The target was an SRPBCC family protein from Thermoleophilia.

Target sequence: MRQVTVDTVISASPEEVFDFVADLSQRPSFCDHYLKDYRLARANPVGMGAAARFLLDGPVFRERAGLAVVECERPRRIVEEGSMGRRGRSRLAAVYEFFQEEDGKTRVQLTTHSEPATAIDRLRQRGAHGWVKRQTNKALDRLKQTLEEPGREPLTRVTMAGYDPAKAPRFGGHVPARRKPASADG

Starting minibinder sequence: QYDSDRDYDYDDPADFAAFQRDSLIVLRERYSDPAARRREADLLFAAVRGEPRYQRIYREVFGE

The two are predicted to dock like this:
């Protein structure tokens, strides 16, 4: 897969949408149809350095992957980076951007990208482009439905996986080291 | 009380227990209301909330 961009308009403020997306403990609520066995990799699920691992289980591939938040600019932009495949060979990125629209609405744009490490990885990823586009479109539809449902209680954390060696995912993805924040001098 | 850069391996039982402890410390710092702490912890650790090891960790972190 090379680059896939999808978007939607959500009837919520950029801050509200951003804060929901930036909390990785809530990510499965709109992504668990294709990010299987989603697990937090670090104890703090919000903001710079938050990280997770999951299984990408598509039509012709099944790869462990991991992503970490490497840029988090409230309320406009979240960048996640990491890898998938054996030894973390393929690089991954996901970029969420939030644009204010009329009437307090937000346009959410999700751009996903992968850099294959080998010819075989390139072939698999090329064949997955349509699948990724469908899954990420569905993810934004689910995010929209979640944030627009009237009368719902404020969203809380989604259930995290428990420990079971037979059921626990094995990491095949690389989660990058935490990026230096603007105040890394401390 | 915890290393914010630590990367946990759920396949290692000791590492998963450390993740449970450190995640509960994060919740303790984020929420002051005991009821909110319990709700958030129960949601985060629903799959293990009945396990004695998890319950001990919960009591240790929240002082119950």
């Amino acid at each position: 897969m090379r680059q896939v961009t999808v978007d939607t308009v959500i009837s919520a403020s950029p801050e509200e949408v951003f804060d929901f997306v930036a909390d990785l403990s809530q990510r499965p609520s709109f992504c668990d149809h294709y990010l299987k066995d989603y697990r937090l990799a670090r104890a703090n699920p919000v903001g710079m350095g938050a990280a997770a691992r999951f299984l990408l289980d598509g039509p012709v591939f099944r790869e462990r992957a991991g992503l970490a938040v490497v840029e988090c600019e409230r309320p406009r932009r979240i960048v996640e980076e990491g890898s998938m495949g054996r030894r973390g060979r393929s690089r991954l990125a996901a970029v969420y951007e939030f644009f204010q629209e009329e009437d307090g609405k937000t346009r959410v744009q999700l751009t996903t990208h992968s850099e294959p490490a080998t010819a075989i990885d390139r072939l698999r990823q090329r064949g997955a482009h349509g699948w990724v586009k469908r899954q990420t479109n569905k993810a934004l539809d689910r995010l929209k439905q979640t944030l627009e449902e009237p009368g719902r209680e404020p969203l809380t954390r989604v259930t995290m996986a428990g420990y079971d060696p037979a059921k626990a995912p094995r990491f095949g993805g690389h989660v990058p080291a935490r990026r230096k924040p603007a105040s890394a001098d401390g | 009380q915890y290393d914010s850069d630590r990367d946990y391996d759920y396949d290692d039982p000791a590492d998963f227990a450390a993740f449970q402890r450190d995640s509960l410390i994060v919740l303790r710092e984020r929420y002051s209301d005991p009821a909110a702490r319990r709700r958030e912890a129960d949601l985060l650790f629903a799959a293990v909330r009945g396990e004695p090891r998890y319950q001990r960790i919960y009591r240790e972190v929240f002082g119950e």

All structures and outcomes described here were computed, and none was tested by experiment.

## Variant 1: p.Leu27Glu

Predicted affinity fell with p.Leu27Glu, in the binder's first helix. Leu27 had made no consistent contact with the target, yet the glutamate variant could not be placed reliably. The cost may have been indirect, with a charge disturbing the binder's own hydrophobic packing. The starting design remained the running best.

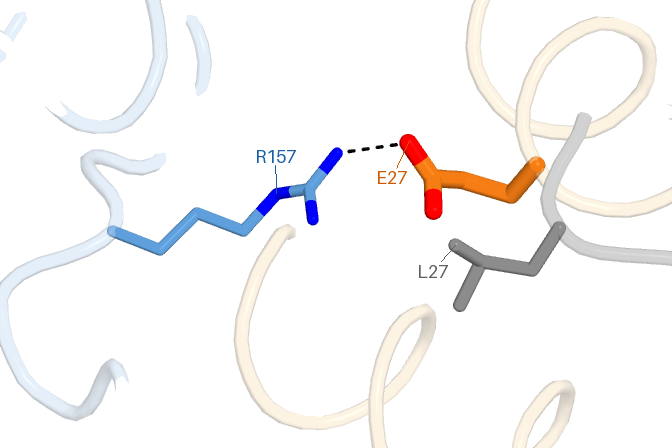
The p.Leu27Glu site, with the old side chain in gray, the new one in orange and target Arg157 in blue. The close-ups each come from a single predicted structure, whose polar contacts are dashed; the discussion ignores those that don't recur across predictions.

## Variant 2: p.Leu43Arg

In the second helix, p.Leu43Arg raised predicted affinity sharply and became the running best. Leucine had rested against target Thr156 and Arg157, whereas arginine, long and rich in donors, hydrogen-bonded to target Ser25, including its backbone.

The binder also repositioned. Its Asp11 gained a salt bridge to target Arg39, and its Arg30 reached target Val158 and the Thr156 backbone. It gave up the backbone bond from Tyr8 to target Ala41, the salt bridge from Glu40 to target Arg157, and the packing of Leu44 against target Met160. The benefit probably reflected this whole rearrangement.

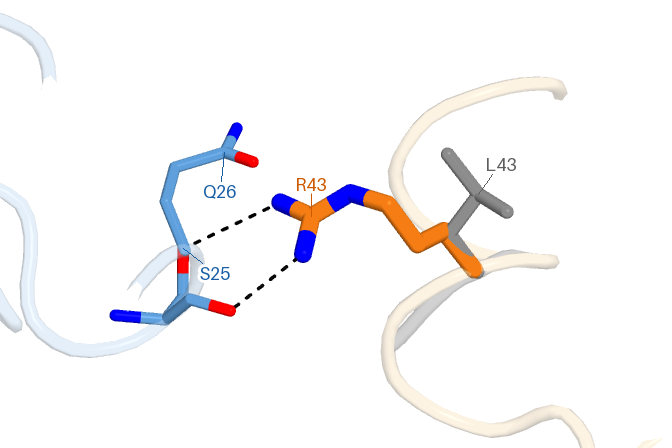
The p.Leu43Arg site with target Ser25 and Gln26, the old binder overlaid on the new pose.

## Variant 3: p.Asp7Val

The mutation p.Asp7Val, in the binder's N-terminal loop, was expected to help and was carried forward. Aspartate had formed a salt bridge with target Arg53. Valine instead lay against target Ala41 and Arg42, and binder Tyr8 regained its backbone bond to Ala41. A close nonpolar fit apparently suited this target loop better than the charge pair did.

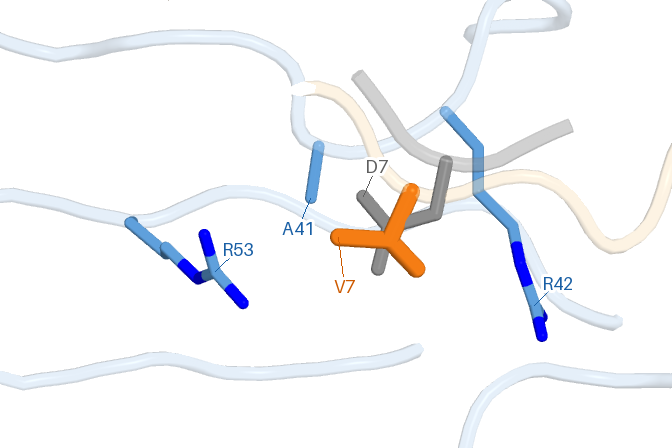
The p.Asp7Val site with target Ala41, Arg42 and Arg53.

## Variant 4: p.Glu51Asp

Predicted affinity dropped steeply with p.Glu51Asp, in a loop beyond the binder's second helix, so Glu51 stayed. Neither residue engaged the target consistently. The binder shifted, but the contacts did not explain why shortening this side chain cost so much.

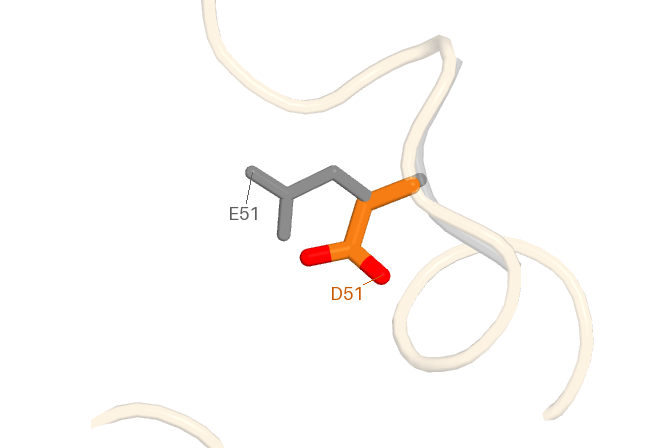
The p.Glu51Asp site, the old binder overlaid on the new pose, with no target residue near enough to draw.

## Variant 5: p.Arg30Asp

Reversing a charge in the first helix with p.Arg30Asp was expected to hurt badly and was not kept. In the running best, Arg30 formed a salt bridge with target Asp23 and leaned on target Val158. With aspartate, no dependable binding mode emerged. A short acidic side chain would forfeit that salt bridge and might repel Asp23.

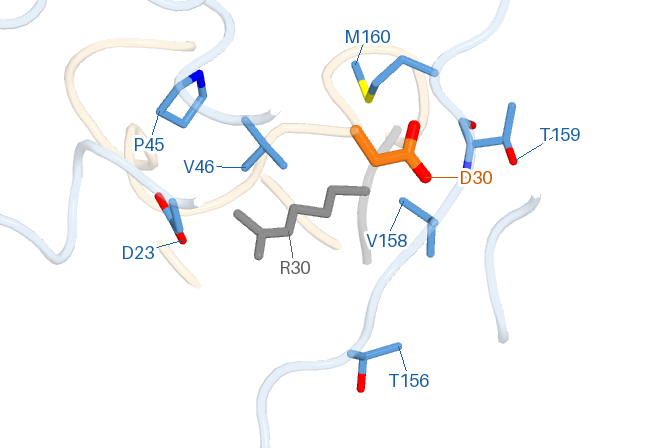
The p.Arg30Asp variant overlaid on the earlier pose, near target residues including Asp23, Thr156 and Val158.

## Variant 6: p.Asp5Gly

In the N-terminal loop, p.Asp5Gly caused a large fall in predicted affinity, and the running best stood. Asp5 had made a backbone hydrogen bond with target Arg42 and touched target Lys167, while the glycine variant's placement was uncertain. Glycine can still form backbone bonds, so added loop flexibility was a plausible cause.

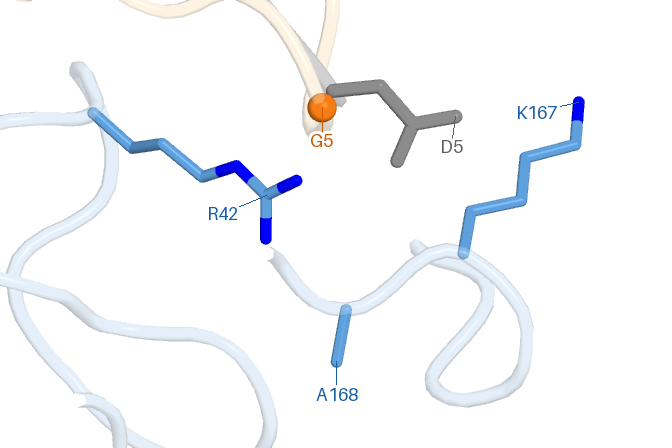
The p.Asp5Gly variant overlaid on the earlier pose, with target Arg42, Lys167 and Ala168.

## Variant 7: p.Val7Ile

Predicted affinity was essentially unchanged by p.Val7Ile, so valine was retained. Both side chains sat against target Ala41 and Arg42. This loop position seemed to accept either beta-branched hydrophobic residue, with no evident benefit from isoleucine's extra carbon.

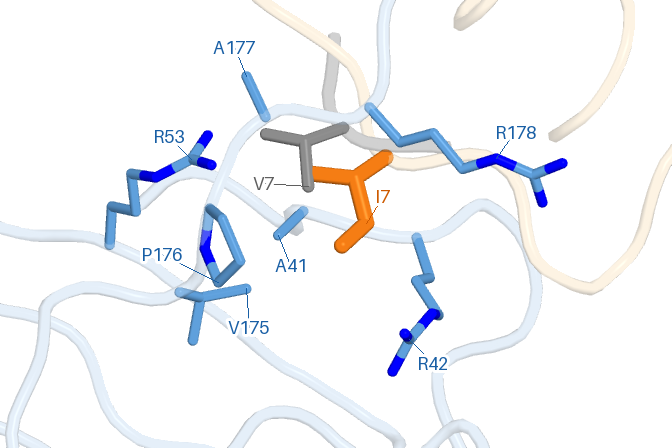
The p.Val7Ile site with target Ala41, Arg42, Arg53 and Val175 through Arg178.

## Variant 8: p.Phe19Leu

The first-helix mutation p.Phe19Leu lowered predicted affinity greatly and was discarded. The phenylalanine ring had covered target Leu40 and Ala43. Leucine kept Ala43 but met target Met160 in place of Leu40. As the binder moved, its Asp5 lost target Lys167 and its Arg30 lost target Val158. The ring's size and flat shape probably mattered beyond simple hydrophobicity.

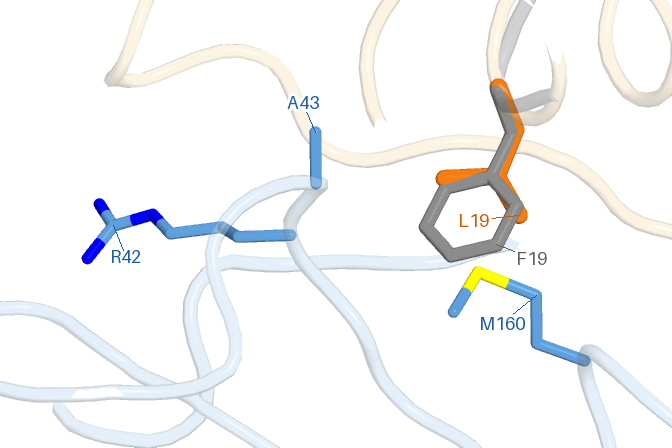
The p.Phe19Leu site with target Arg42, Ala43 and Met160, the old binder overlaid on the new pose.

## Variant 9: p.Tyr8Leu

Back in the N-terminal loop, p.Tyr8Leu was expected to hurt severely, and tyrosine stayed. Tyr8 had paired its backbone with that of target Ala41 while lying across target Arg42 and Ala43. The leucine variant found no convincing position on the target, suggesting that the aromatic ring helped hold the backbones in register.

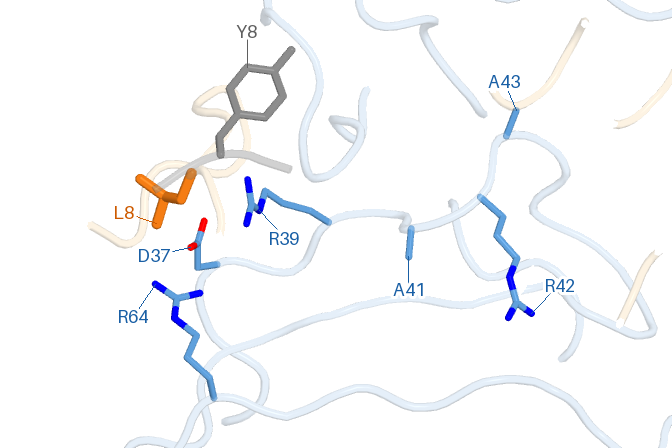
The p.Tyr8Leu site among target residues including Arg39, Ala41, Arg42 and Ala43.

## Variant 10: p.Ser4Pro

Predicted affinity rose with p.Ser4Pro, in the same binder loop, and the mutation joined the running best. Serine had only grazed target Arg42 and Tyr163, and proline merely brushed Arg42. Binder Asp5 also lost its contact with target Lys167. These contacts did not account for the gain, although altered loop geometry may have contributed.

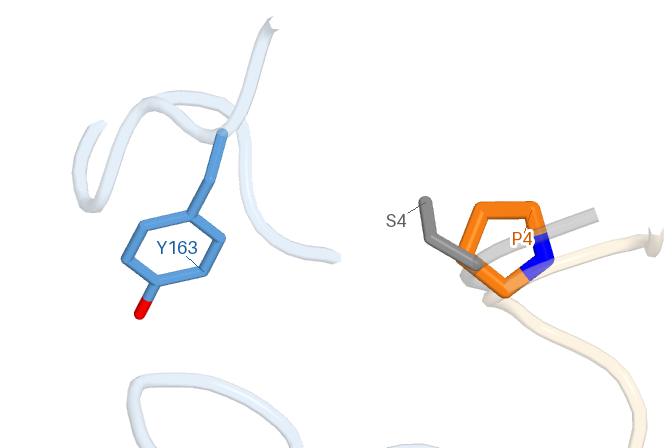
The p.Ser4Pro site with target Tyr163.

## Variant 11: p.Glu40Leu

With p.Glu40Leu, in the second helix, predicted affinity fell far below that of the running best, so Glu40 was kept. Glutamate had made only glancing contact with target Gln26, as leucine did with target Leu155. However, the binder moved, breaking its Arg30 salt bridge to target Asp23 and its Arg43 hydrogen bonds to target Ser25. Those indirect losses were the likely cost.

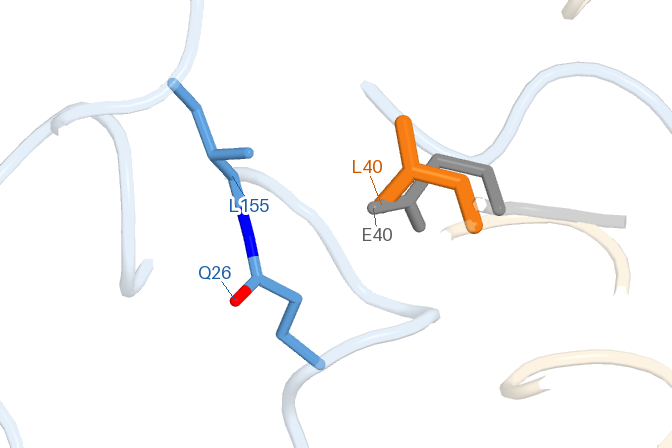
The p.Glu40Leu site with target Gln26 and Leu155.

## Variant 12: p.Arg30Leu

A hydrophobic replacement in the first helix, p.Arg30Leu, was expected to hurt greatly and was dropped. Arginine had engaged target Asp23 and Val158, whereas the leucine variant could not be positioned with confidence. Together with the aspartate result, this suggested that the site needed arginine's positive charge, its reach or both.

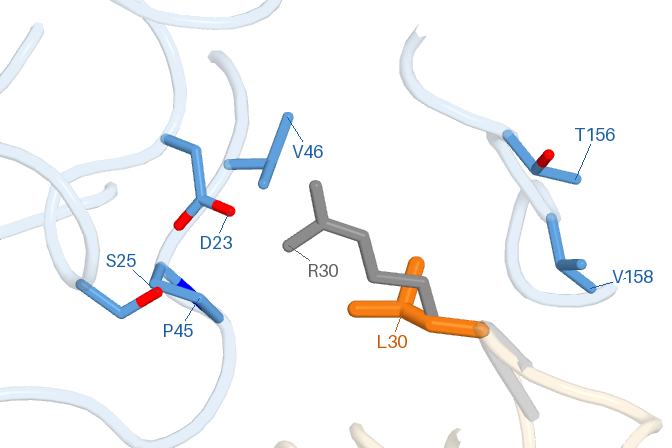
The p.Arg30Leu variant overlaid on the earlier pose, near target residues including Asp23, Ser25 and Val158.

## Variant 13: p.Pro4Glu

The loop mutation p.Pro4Glu left predicted affinity about level, and proline remained. Glutamate exchanged proline's light contact with target Arg42 for a salt bridge to target Arg178, and the binder shifted. An exposed salt bridge often adds little, or it may have offset whatever proline contributed. Either way, a rigid ring did not appear essential here.

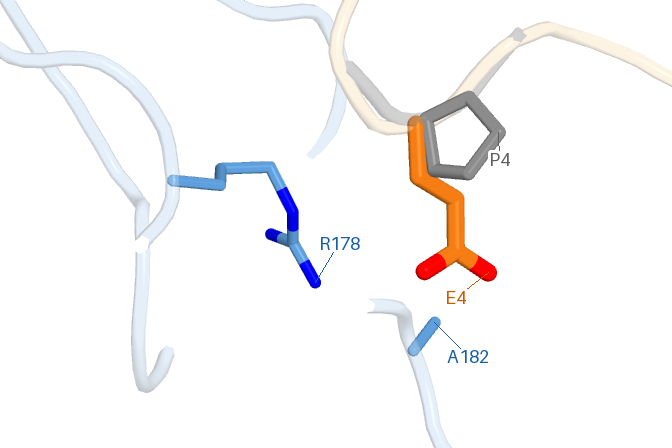
The p.Pro4Glu site with target Arg178 and Ala182, the old binder overlaid on the new pose.

## Variant 14: p.Asp5Lys

At the next loop position, p.Asp5Lys was expected neither to help nor to hurt, and was not adopted. Lysine preserved the backbone hydrogen bond with target Arg42, although the binder moved, separating its Val7 from Arg42 and its Arg30 from target Asp23.

Since charge reversal was tolerated and glycine was not, position 5 probably mattered through backbone conformation. The result also suggested that the salt bridge to Asp23 was not the whole of Arg30's value.

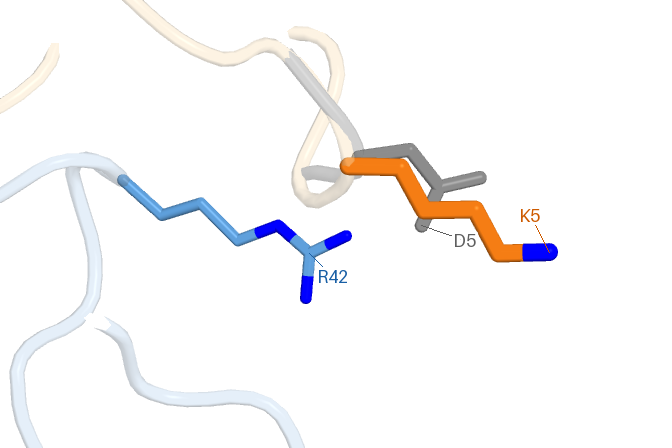
The p.Asp5Lys site with target Arg42, the old binder overlaid on the new pose.

## Variant 15: p.Arg43His

Predicted affinity fell with p.Arg43His, in the second helix, so arginine was retained. In a shifted pose, histidine still bonded to the backbone of target Ser25 but lacked arginine's further hydrogen bond to that serine. Being shorter and mostly uncharged, it was probably a less complete partner.

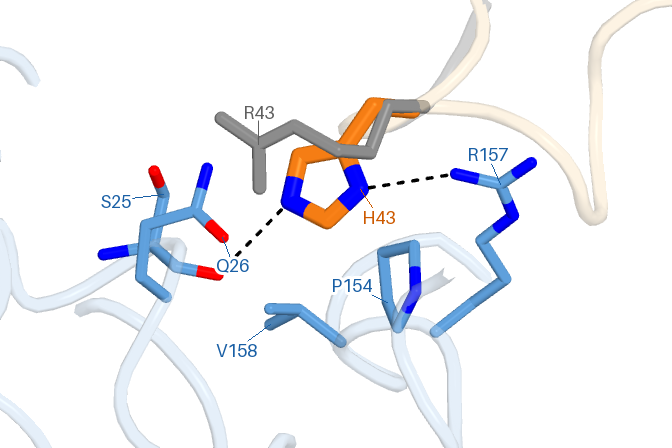
The p.Arg43His site near target residues including Ser25, Gln26 and Arg157, the old binder overlaid on the new pose.

## The final design and what the target favored

The best design overall combined p.Leu43Arg, p.Asp7Val and p.Ser4Pro. Its predicted affinity was far above that of the start, and its interface was modelled with confidence.

Final sequence: QYDPDRVYDYDDPADFAAFQRDSLIVLRERYSDPAARRREADRLFAAVRGEPRYQRIYREVFGE

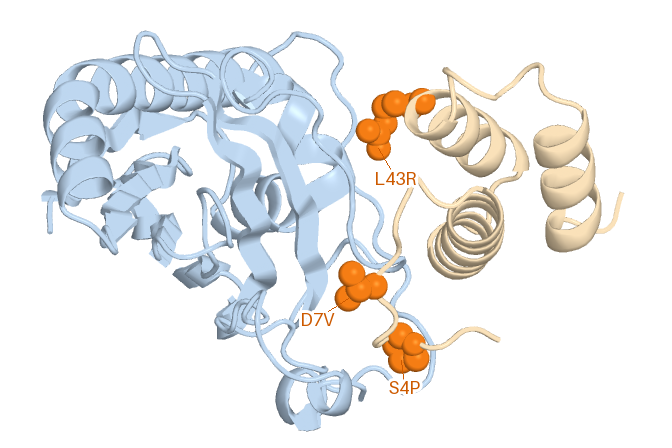
The final complex, with the target in pale blue, the binder in pale orange and the mutated binder side chains Pro4, Val7 and Arg43 as orange spheres.

The predictions favored a binder that lay closely along the target loop from Arg39 to Asn44. On the binder, that meant a branched hydrophobic residue at position 7 and aromatic rings at 8 and 19, with the Tyr8 backbone paired to target Ala41. Binder Tyr2, Tyr10 and Val26 added packing, and Asp11 paired with target Arg39, although none of these was varied.

They also favored long, positive, hydrogen-bonding side chains on the binder's helices: Arg30 against target Asp23 and Val158, and Arg43 against target Ser25. Binder position 4 was more permissive, taking proline or glutamate, and position 5 accepted either charge.

The binder changes to avoid, by these predictions, were glycine at 5, leucine in place of the rings at 8 and 19, and the shorter side chains tried at 30 and 43. Leu27, Glu40 and Glu51 were also best left as they were: despite little or no target contact, the mutation tried at each lowered predicted affinity.